Side-chain replacements in a nanobody against an Auritidibacter DUF732 protein

The target is a DUF732 domain-containing protein from Auritidibacter, possibly represented here by a single domain. Its site is a mostly helical surface where hydrophobic side chains lie among acidic ones.

Target sequence: MRLRHLSLITLATGLALTGCSSGGDDALEDSCEQLQGLPEPADEGFIEQAEEIKNNASDEQLRHGIDQVISMAEILEDHRTGDTSDTDAYAEVVELADDDEFVDGMTYLQDHCEVQF

Starting nanobody sequence: QVQLVESGGGLVQAGGSLRLSCAASGFAFSRLRVGWYRQAPGKEREFVAAISSDGGSTYYADSVKGRFTISRDNAKNTVYLQMNSLKPEDTAVYYCAVPSDPYSTDVEDVKYWGQGTQVTVSS

This is the structural model for those sequences.
């Protein structure tokens, strides 16, 4: 539960789960809307914005998915800044696309937030 | 674990047209180069066409230049091969592919293959 939410509802009843049908869904939906507003992963500023969304999210699978897209964005940033060649950056993305944690994270983001990176 | 599924193959008369689609499941598709290859009966698999990740660059085998057009829609995770002026020698199983090297057309450098779709061009 988020800090500003905690004190008013939880004490009332043992019906503290009343927020569970609304509050949890609203928080996830808000994070998903923020993800839909991100620039391209190759763009400057993507990582900073994605990290901010992750730090405000409580859903562990959502946080894991954001970490995976950040991993891809780091590959793209290294290429954009000239630290890696076209060939090396491409090969890293191909290897990441084959990684089970990356696939699981991206699947979660697609299924629950309708975003593709 | 990128998966590629081709569709749109079939039987067509010489001079006709077909449009093949390659639907990708999996992720980072917009970052991947995609190609089409084909294998005629009794022959080795050969390169047909390729498209860069953003769709800005295309490359074709000499045998299909001017007749085939590769394109992609990254929002739909799909690559297309428009095949016009088809000839009996275009008869083959057509495969969608993702290479491990962004500049190679060699079959040995393909990381992911689709299952293929049959194209048969009758005279």
């Amino acid at each position: 539960m988020r800090l500003r939410h905690l004190s008013l509802i939880t004490l009332a009843t043992g019906l503290a789960l009343t927020g569970c049908s609304s509050g949890g869904d609203d928080a996830l939906e808000d994070s998903c809307e923020q993800l839909q507003g991100l620039p391209e992963p190759a763009d400057e500023g993507f990582i900073e914005q994605a990290e901010e969304i992750k730090n405000n999210a409580s859903d562990e699978q959502l946080r894991h998915g954001i970490d995976q897209v950040i991993s891809m964005a780091e590959i793209l940033e290294d290429h954009r800044t000239g630290d890696t060649s076209d060939t090396d950056a491409y090969a890293e993305v191909v290897e990441l696309a084959d990684d089970d944690e990356f696939v699981d994270g991206m699947t979660y983001l697609q299924d629950h937030c309708e975003v593709q990176f | 674990q990128v998966q590629l599924v081709e569709s749109g193959g079939g039987l067509v008369q010489a001079g006709g047209s077909l449009r093949l689609s390659c639907a990708a499941s999996g992720f980072a598709f917009s970052r991947l180069r995609v190609g089409w290859y084909r294998q005629a009966p009794g022959k080795e698999r050969e390169f047909v066409a390729a498209i860069s990740s953003d769709g800005g660059s295309t490359y074709y085998a000499d045998s299909v230049k001017g007749r085939f057009t590769i394109s992609r829609d990254n929002a739909k995770n799909t690559v297309y091969l428009q095949m016009n002026s088809l000839k009996p020698e275009d008869t083959a199983v057509y495969y969608c592919a993702v290479p491990s090297d962004p500049y190679s057309t060699d079959v040995e450098d393909v990381k992911y293959w689709g299952q293929g779709t049959q194209v048969t061009v009758s005279s």

Numbering is sequential along each chain and follows no antibody scheme. The binder initially engages through CDR1 (Phe27, Ala28, Arg31, Leu32, Arg33) and CDR3 (Pro99, Pro102, Tyr103, Lys111, Tyr112). All structures are computed, and each effect comes from comparing predictions, not measurements.

Introduced into the starting binder, F27K is predicted to be neutral. Like phenylalanine, lysine lies against target Val103, Met106 and Thr107, and it adds contact with Phe102 and a hydrogen bond to Gln110. Its aliphatic stem probably stands in for the ring. The start remains the running best.

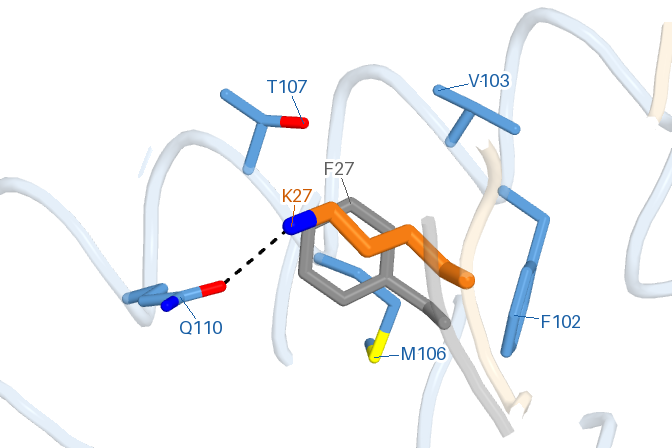
F27K is shown with the old side chain gray, the new one orange, and target Phe102, Val103, Met106, Thr107 and Gln110 blue. The close-ups each come from a single predicted structure, whose polar contacts are dashed; only those that persist from model to model count as bonds in the text.

A28M with P99D leaves predicted binding about the same, and neither is kept. Met28 extends beyond alanine's partner, target Phe102, to Val93 and Leu96, while Asp99 loses proline's backbone hydrogen bond to target Tyr90. A gain and a loss may cancel.

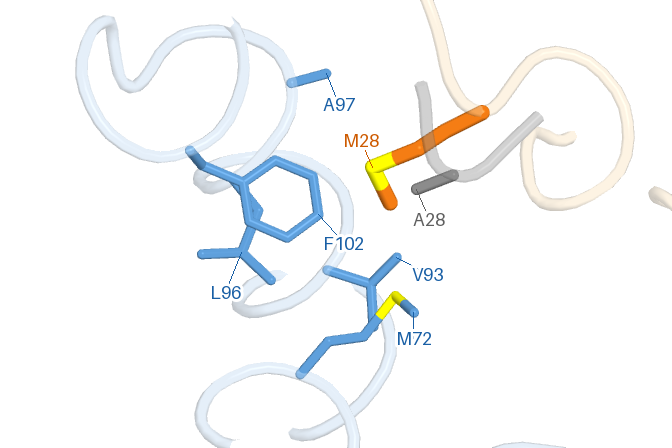
A28M is shown with target Val93, Leu96 and Phe102.

Predicted binding after L32S and S100E is greatly reduced, with no reliable placement of the binder. Leu32 ordinarily rests on target Val94, and Ser100 grazes target Tyr90 and Ala91. Lost hydrophobic contact or added negative charge near an acidic surface could be responsible.

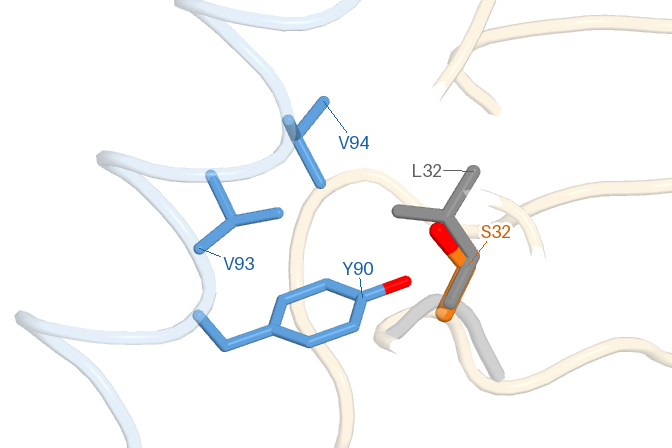
L32S is overlaid on the earlier pose beside target Tyr90, Val93 and Val94.

The model indicates that F27I with S30E weakens the interface. Ile27 exchanges target Thr107 for Phe102, and Glu30 presses on target Phe117, which serine only brushes. These contacts do not clearly explain the loss.

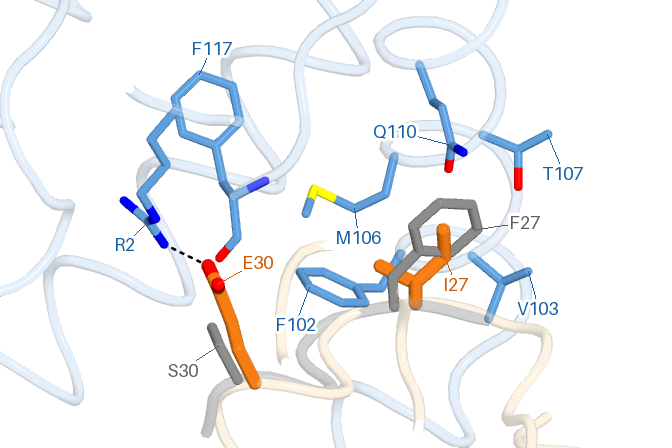
F27I and S30E are shown with target Phe102, Val103, Met106 and Phe117.

Introduced together, L32F and D101S are a large predicted setback, leaving no trustworthy bound structure. Phenylalanine may be too bulky for leucine's place on target Val94. Alternatively, the loop may need Asp101, despite its marginal contact with target Tyr90.

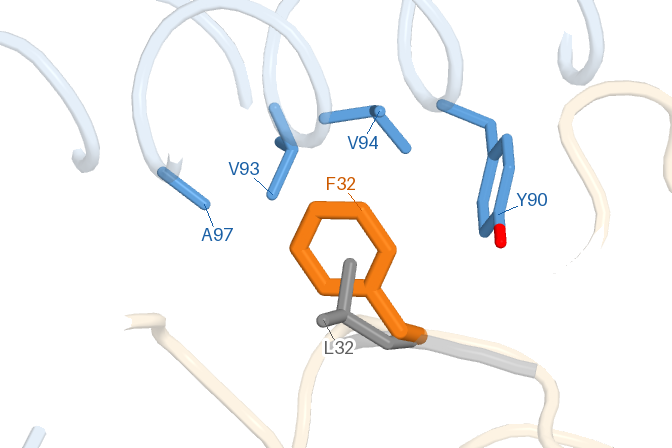
L32F is overlaid on the earlier pose beside target Val93, Val94 and Ala97.

P99I strengthens predicted binding and gives a new running best. The backbone hydrogen bond to target Tyr90 persists, while binder Tyr112 stops packing against target Asp98. The contacts do not account for the gain, although removing proline's ring may let CDR3 settle more favorably.

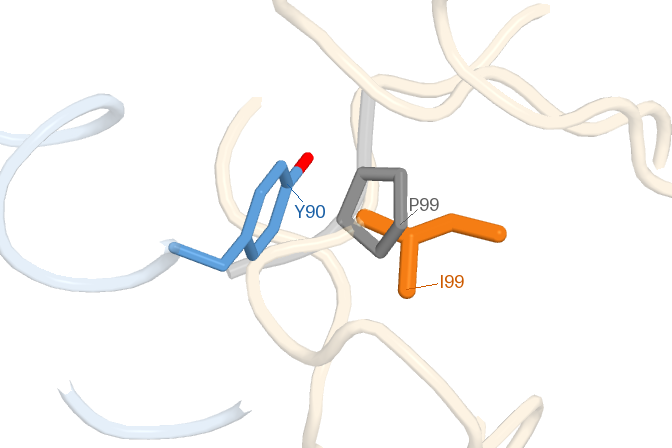
P99I is shown with target Tyr90.

Expected binding after V107I is essentially unchanged, and valine stays. Neither side chain makes lasting contact with the target, consistent with a conservative change outside the interface.

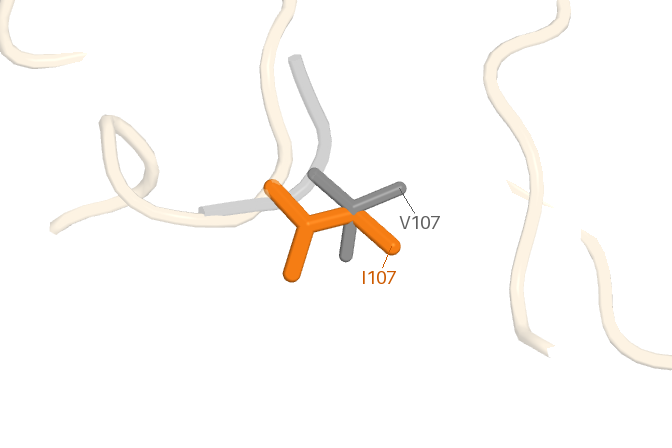
V107I is shown with no target residue close enough to draw.

According to the model, D101G with Y103R severely weakens the interface, and no dependable pose emerges. The step removes a tyrosine that packs against and hydrogen-bonds to target Asp86, and glycine may loosen the loop. Any attraction between arginine and the acidic surface appears insufficient to compensate.

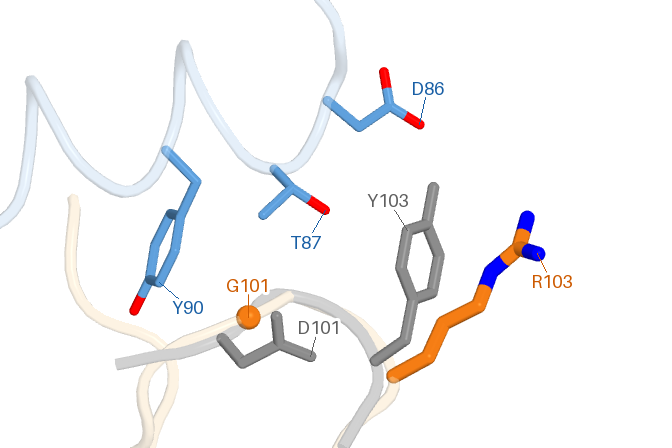
D101G and Y103R are overlaid on the earlier pose beside target Asp86, Thr87 and Tyr90.

In this binder, S100L with D101Y is a major predicted setback that leaves its placement uncertain. Ser100 and Asp101 only skim the target around Tyr90, so larger side chains might crowd that helix or reshape CDR3.

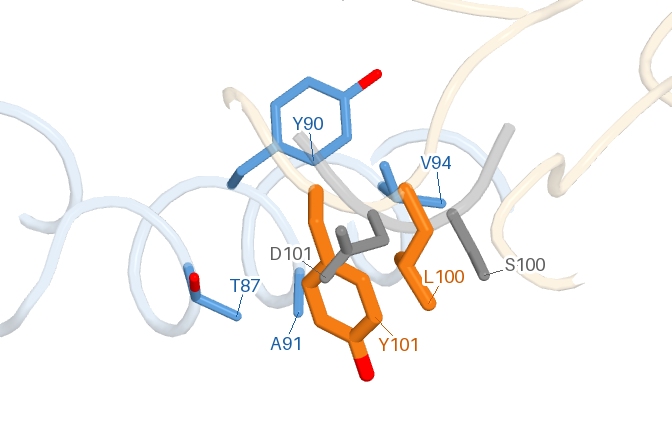
S100L and D101Y are shown with target Thr87, Tyr90, Ala91 and Val94.

Y103I with Y112F strengthens predicted binding, and both enter the running best. Ile103 gives up tyrosine's contacts with target Asp86. Phe112 trades a hydrogen bond to target Asp98 for packing on Ala97 and Asp98, suggesting that the ring sits better without its hydroxyl. Binder Gln1 now engages target Asp98 and Asp100, and binder Val2 forms a backbone hydrogen bond with target Ala97, while binder Phe27 leaves target Met106 and Gln110.

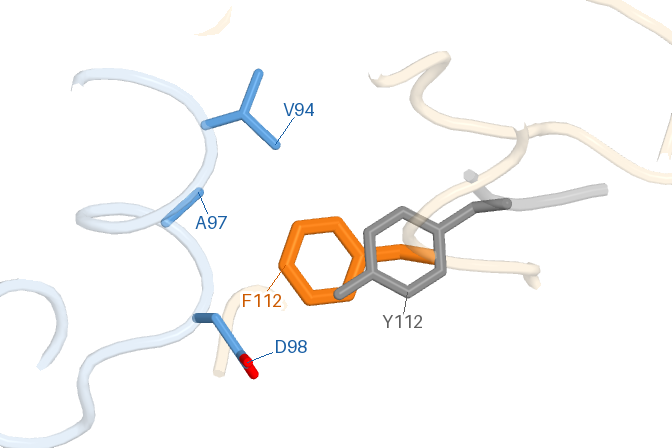
Y112F is shown with target Val94, Ala97 and Asp98.

Computed binding after F27V and R31L is reduced. Val27 keeps phenylalanine's contacts with target Ala97 and Phe102. Leu31 retains target Met72 and Val93 and adds Leu76, but cannot supply arginine's hydrogen bond to the target Phe117 backbone. The binder's N-terminal contacts also disappear, and either loss could contribute.

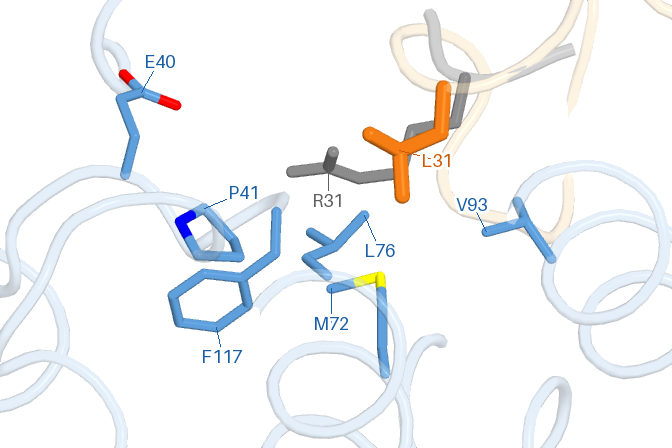
R31L is shown with target Met72, Leu76, Val93 and Phe117.

The model finds that I103Y leaves the interface about as strong, so Ile103 stays. Isoleucine has no stable target contact, and the restored tyrosine only grazes target Asp86 and Thr87. This reversal points to Y112F as the source of the earlier gain.

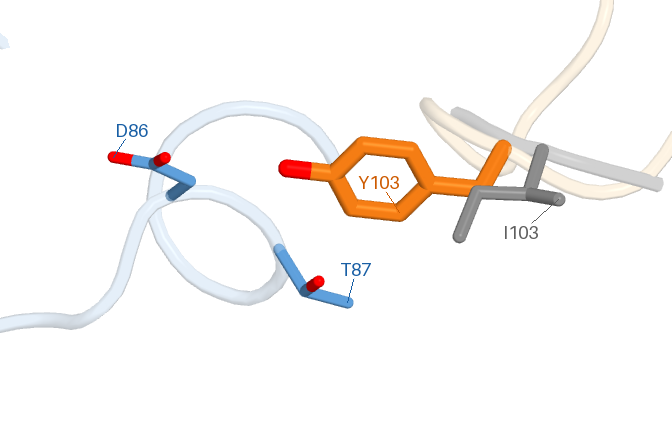
I103Y is shown with target Asp86 and Thr87.

Introduced as a pair, S100W and F112L are a severe predicted setback, yielding no convincing complex. Leucine may not reproduce the ring's packing on target Ala97 and Asp98, and tryptophan may not fit where serine skirts target Tyr90 and Val94.

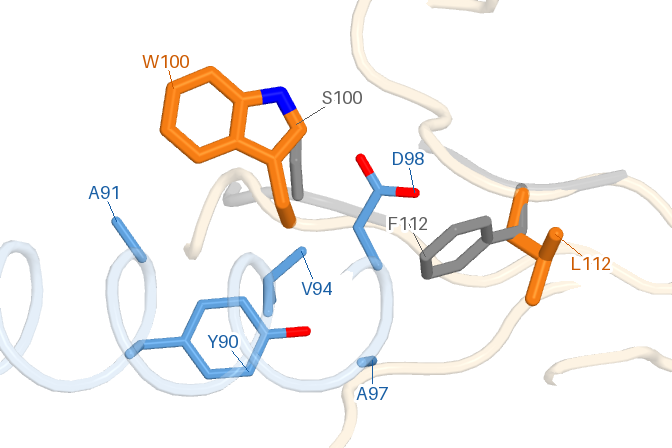
S100W and F112L are overlaid on the earlier pose beside target Tyr90, Val94, Ala97 and Asp98.

D101M with F112M greatly weakens predicted binding, and the pose is again unresolved. Flexible methionines replace both an aspartate at the edge of target Tyr90 and the rigid ring on target Ala97 and Asp98. Their effects cannot be separated.

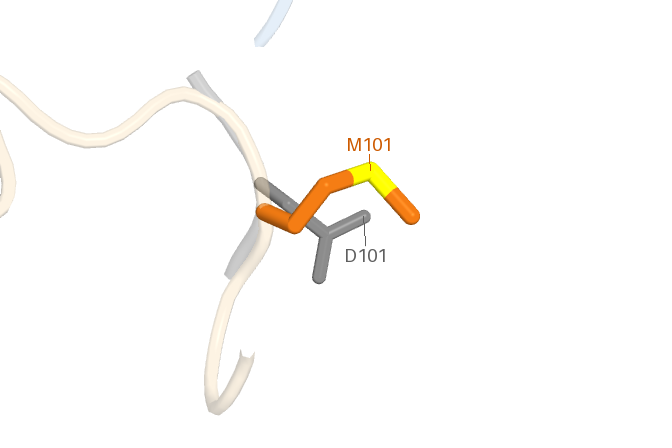
D101M is overlaid on the earlier pose, with no target residue close enough to draw.

Predicted binding after A28L and V34M is improved, and both join the running best. Whereas Ala28 only brushes target Phe117, leucine nestles among target Met72, Leu96, Ala97 and Phe102. Binder Phe27 regains target Val103, Met106 and Thr107, although the N-terminal contacts are lost. Filling a hydrophobic hollow is a plausible cause, but V34M, with no steady target contact before or after, could help indirectly.

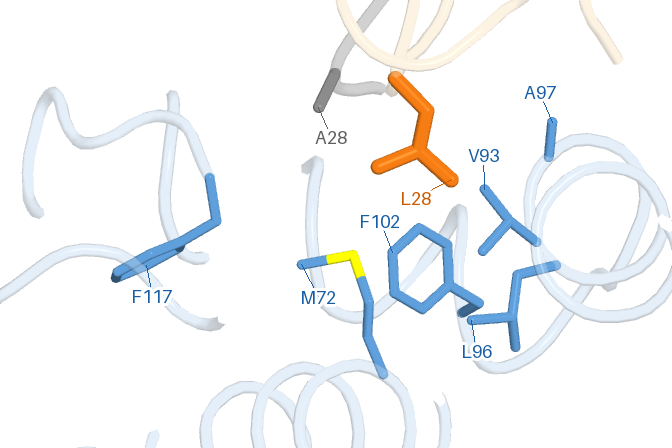
A28L is shown with target Met72, Leu96, Ala97 and Phe102.

In the model, S100G leaves interface strength much the same, and it is not adopted. Like serine, glycine lightly touches target Tyr90 and Val94, so the hydroxyl seems dispensable. Binder Arg31 loses target Met72, and binder Lys111 its packing and salt bridge with target Asp98, at no evident cost.

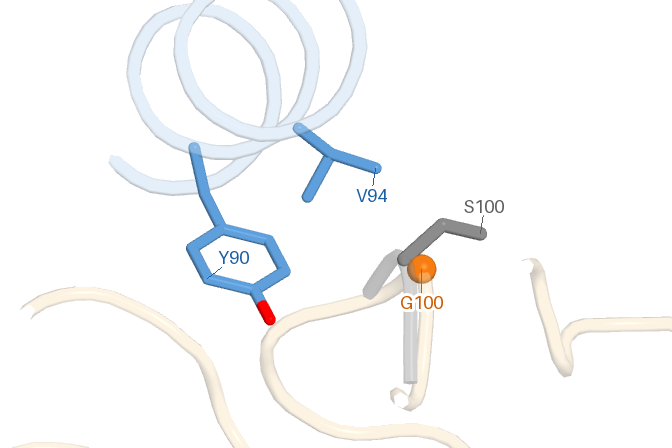
S100G is shown with target Tyr90 and Val94.

Introduced alone, D101P is a large predicted setback. Slight contacts with target Thr87 and Tyr90 vanish. Farther away, binder Arg31 shifts from target Met72 to Leu76 and loses its hydrogen bond to Phe117, while binder Phe27 loses target Gln110. Proline may distort CDR3 enough to disturb how CDR1 sits.

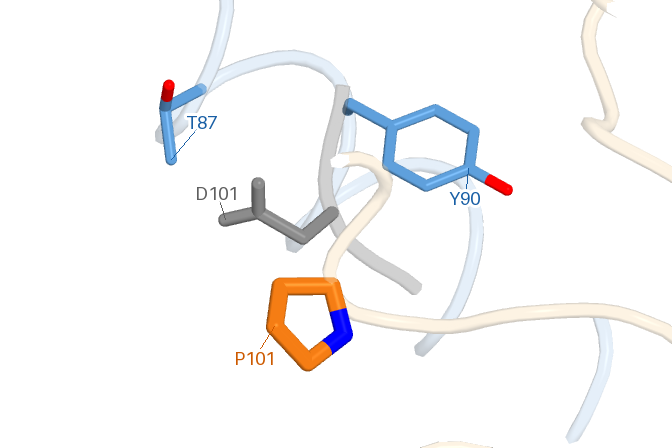
D101P is shown with target Thr87 and Tyr90.

L28F with R31Y sharply weakens modelled binding. Phe28 keeps leucine's partners and adds target Val93, but Tyr31 exchanges target Val93 for Leu76 and lacks the bond to Phe117. Binder Leu32 also leaves target Val94, so the rings may be crowding the interface.

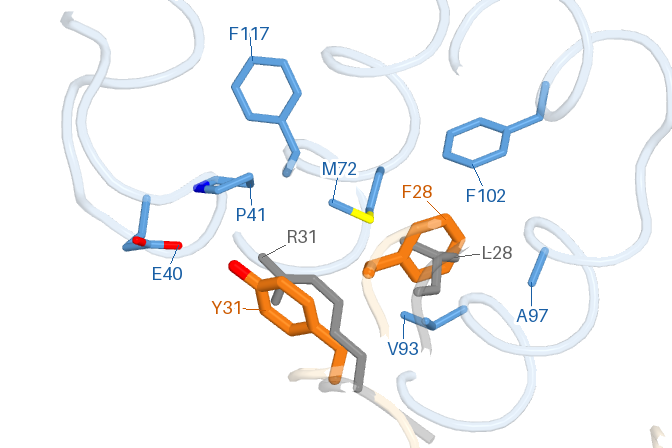
L28F and R31Y are shown with target Met72, Val93, Phe102 and Phe117.

Expected binding after R31I is greatly reduced. Isoleucine holds target Val93 but loses Met72 and the Phe117 backbone bond, and binder Phe27 loses target Gln110. This isolated replacement suggests that a short hydrophobic side chain cannot substitute for arginine's reach and hydrogen bonding.

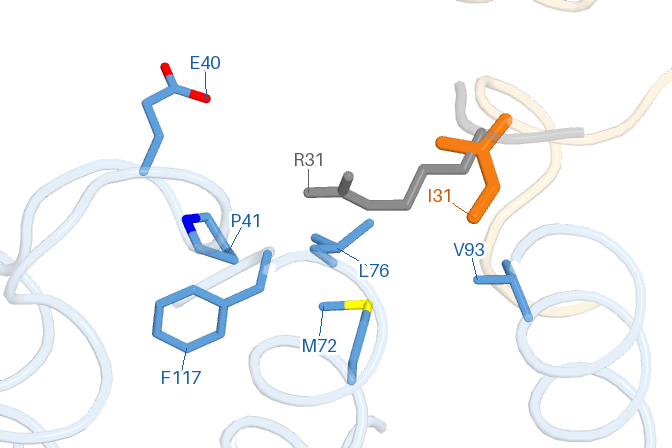
R31I is shown with target Met72, Val93 and Phe117.

The best design overall carries A28L, V34M, P99I, Y103I and Y112F. Its interface is confidently modelled, and its predicted binding is far better than that of the start.

Final nanobody sequence: QVQLVESGGGLVQAGGSLRLSCAASGFLFSRLRMGWYRQAPGKEREFVAAISSDGGSTYYADSVKGRFTISRDNAKNTVYLQMNSLKPEDTAVYYCAVISDPISTDVEDVKFWGQGTQVTVSS

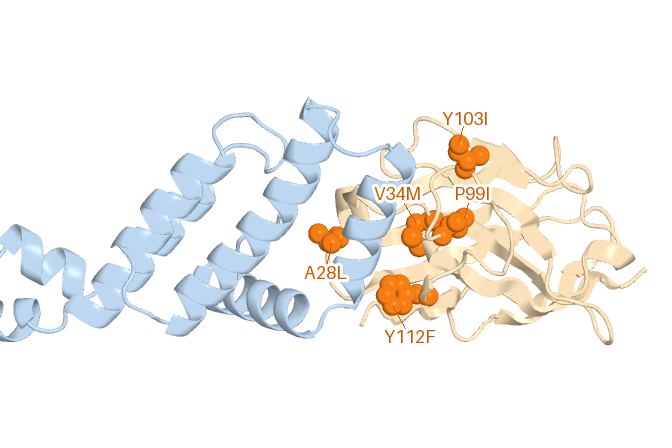
The final complex is shown with the target pale blue, the binder pale orange, and side chains that differ from the start as orange spheres.

In CDR1, the predictions favor hydrophobic packing alongside a long hydrogen-bond donor. Binder Leu28 fills the hollow by target Met72, Leu96 and Phe102, binder Leu32 covers target Val94, and binder Phe27 lies along target Val103 to Gln110, where lysine is also tolerated in the starting design. Binder Arg31 reaches the target Phe117 backbone, and every variant lacking it fares worse.

Elsewhere, they favor backbone hydrogen bonds from binder Arg33 and Ile99 to target Tyr90, with binder Pro102 packed alongside. Binder Phe112 suits target Ala97 and Asp98, and the positive charge of binder Lys111 complements target Glu95 and Asp98. Binder position 100 is best kept small and Asp101 retained despite its sparse contacts. Replacing Leu32 or removing the ring at position 112 also looks unfavorable, although these cautions rest mostly on paired replacements.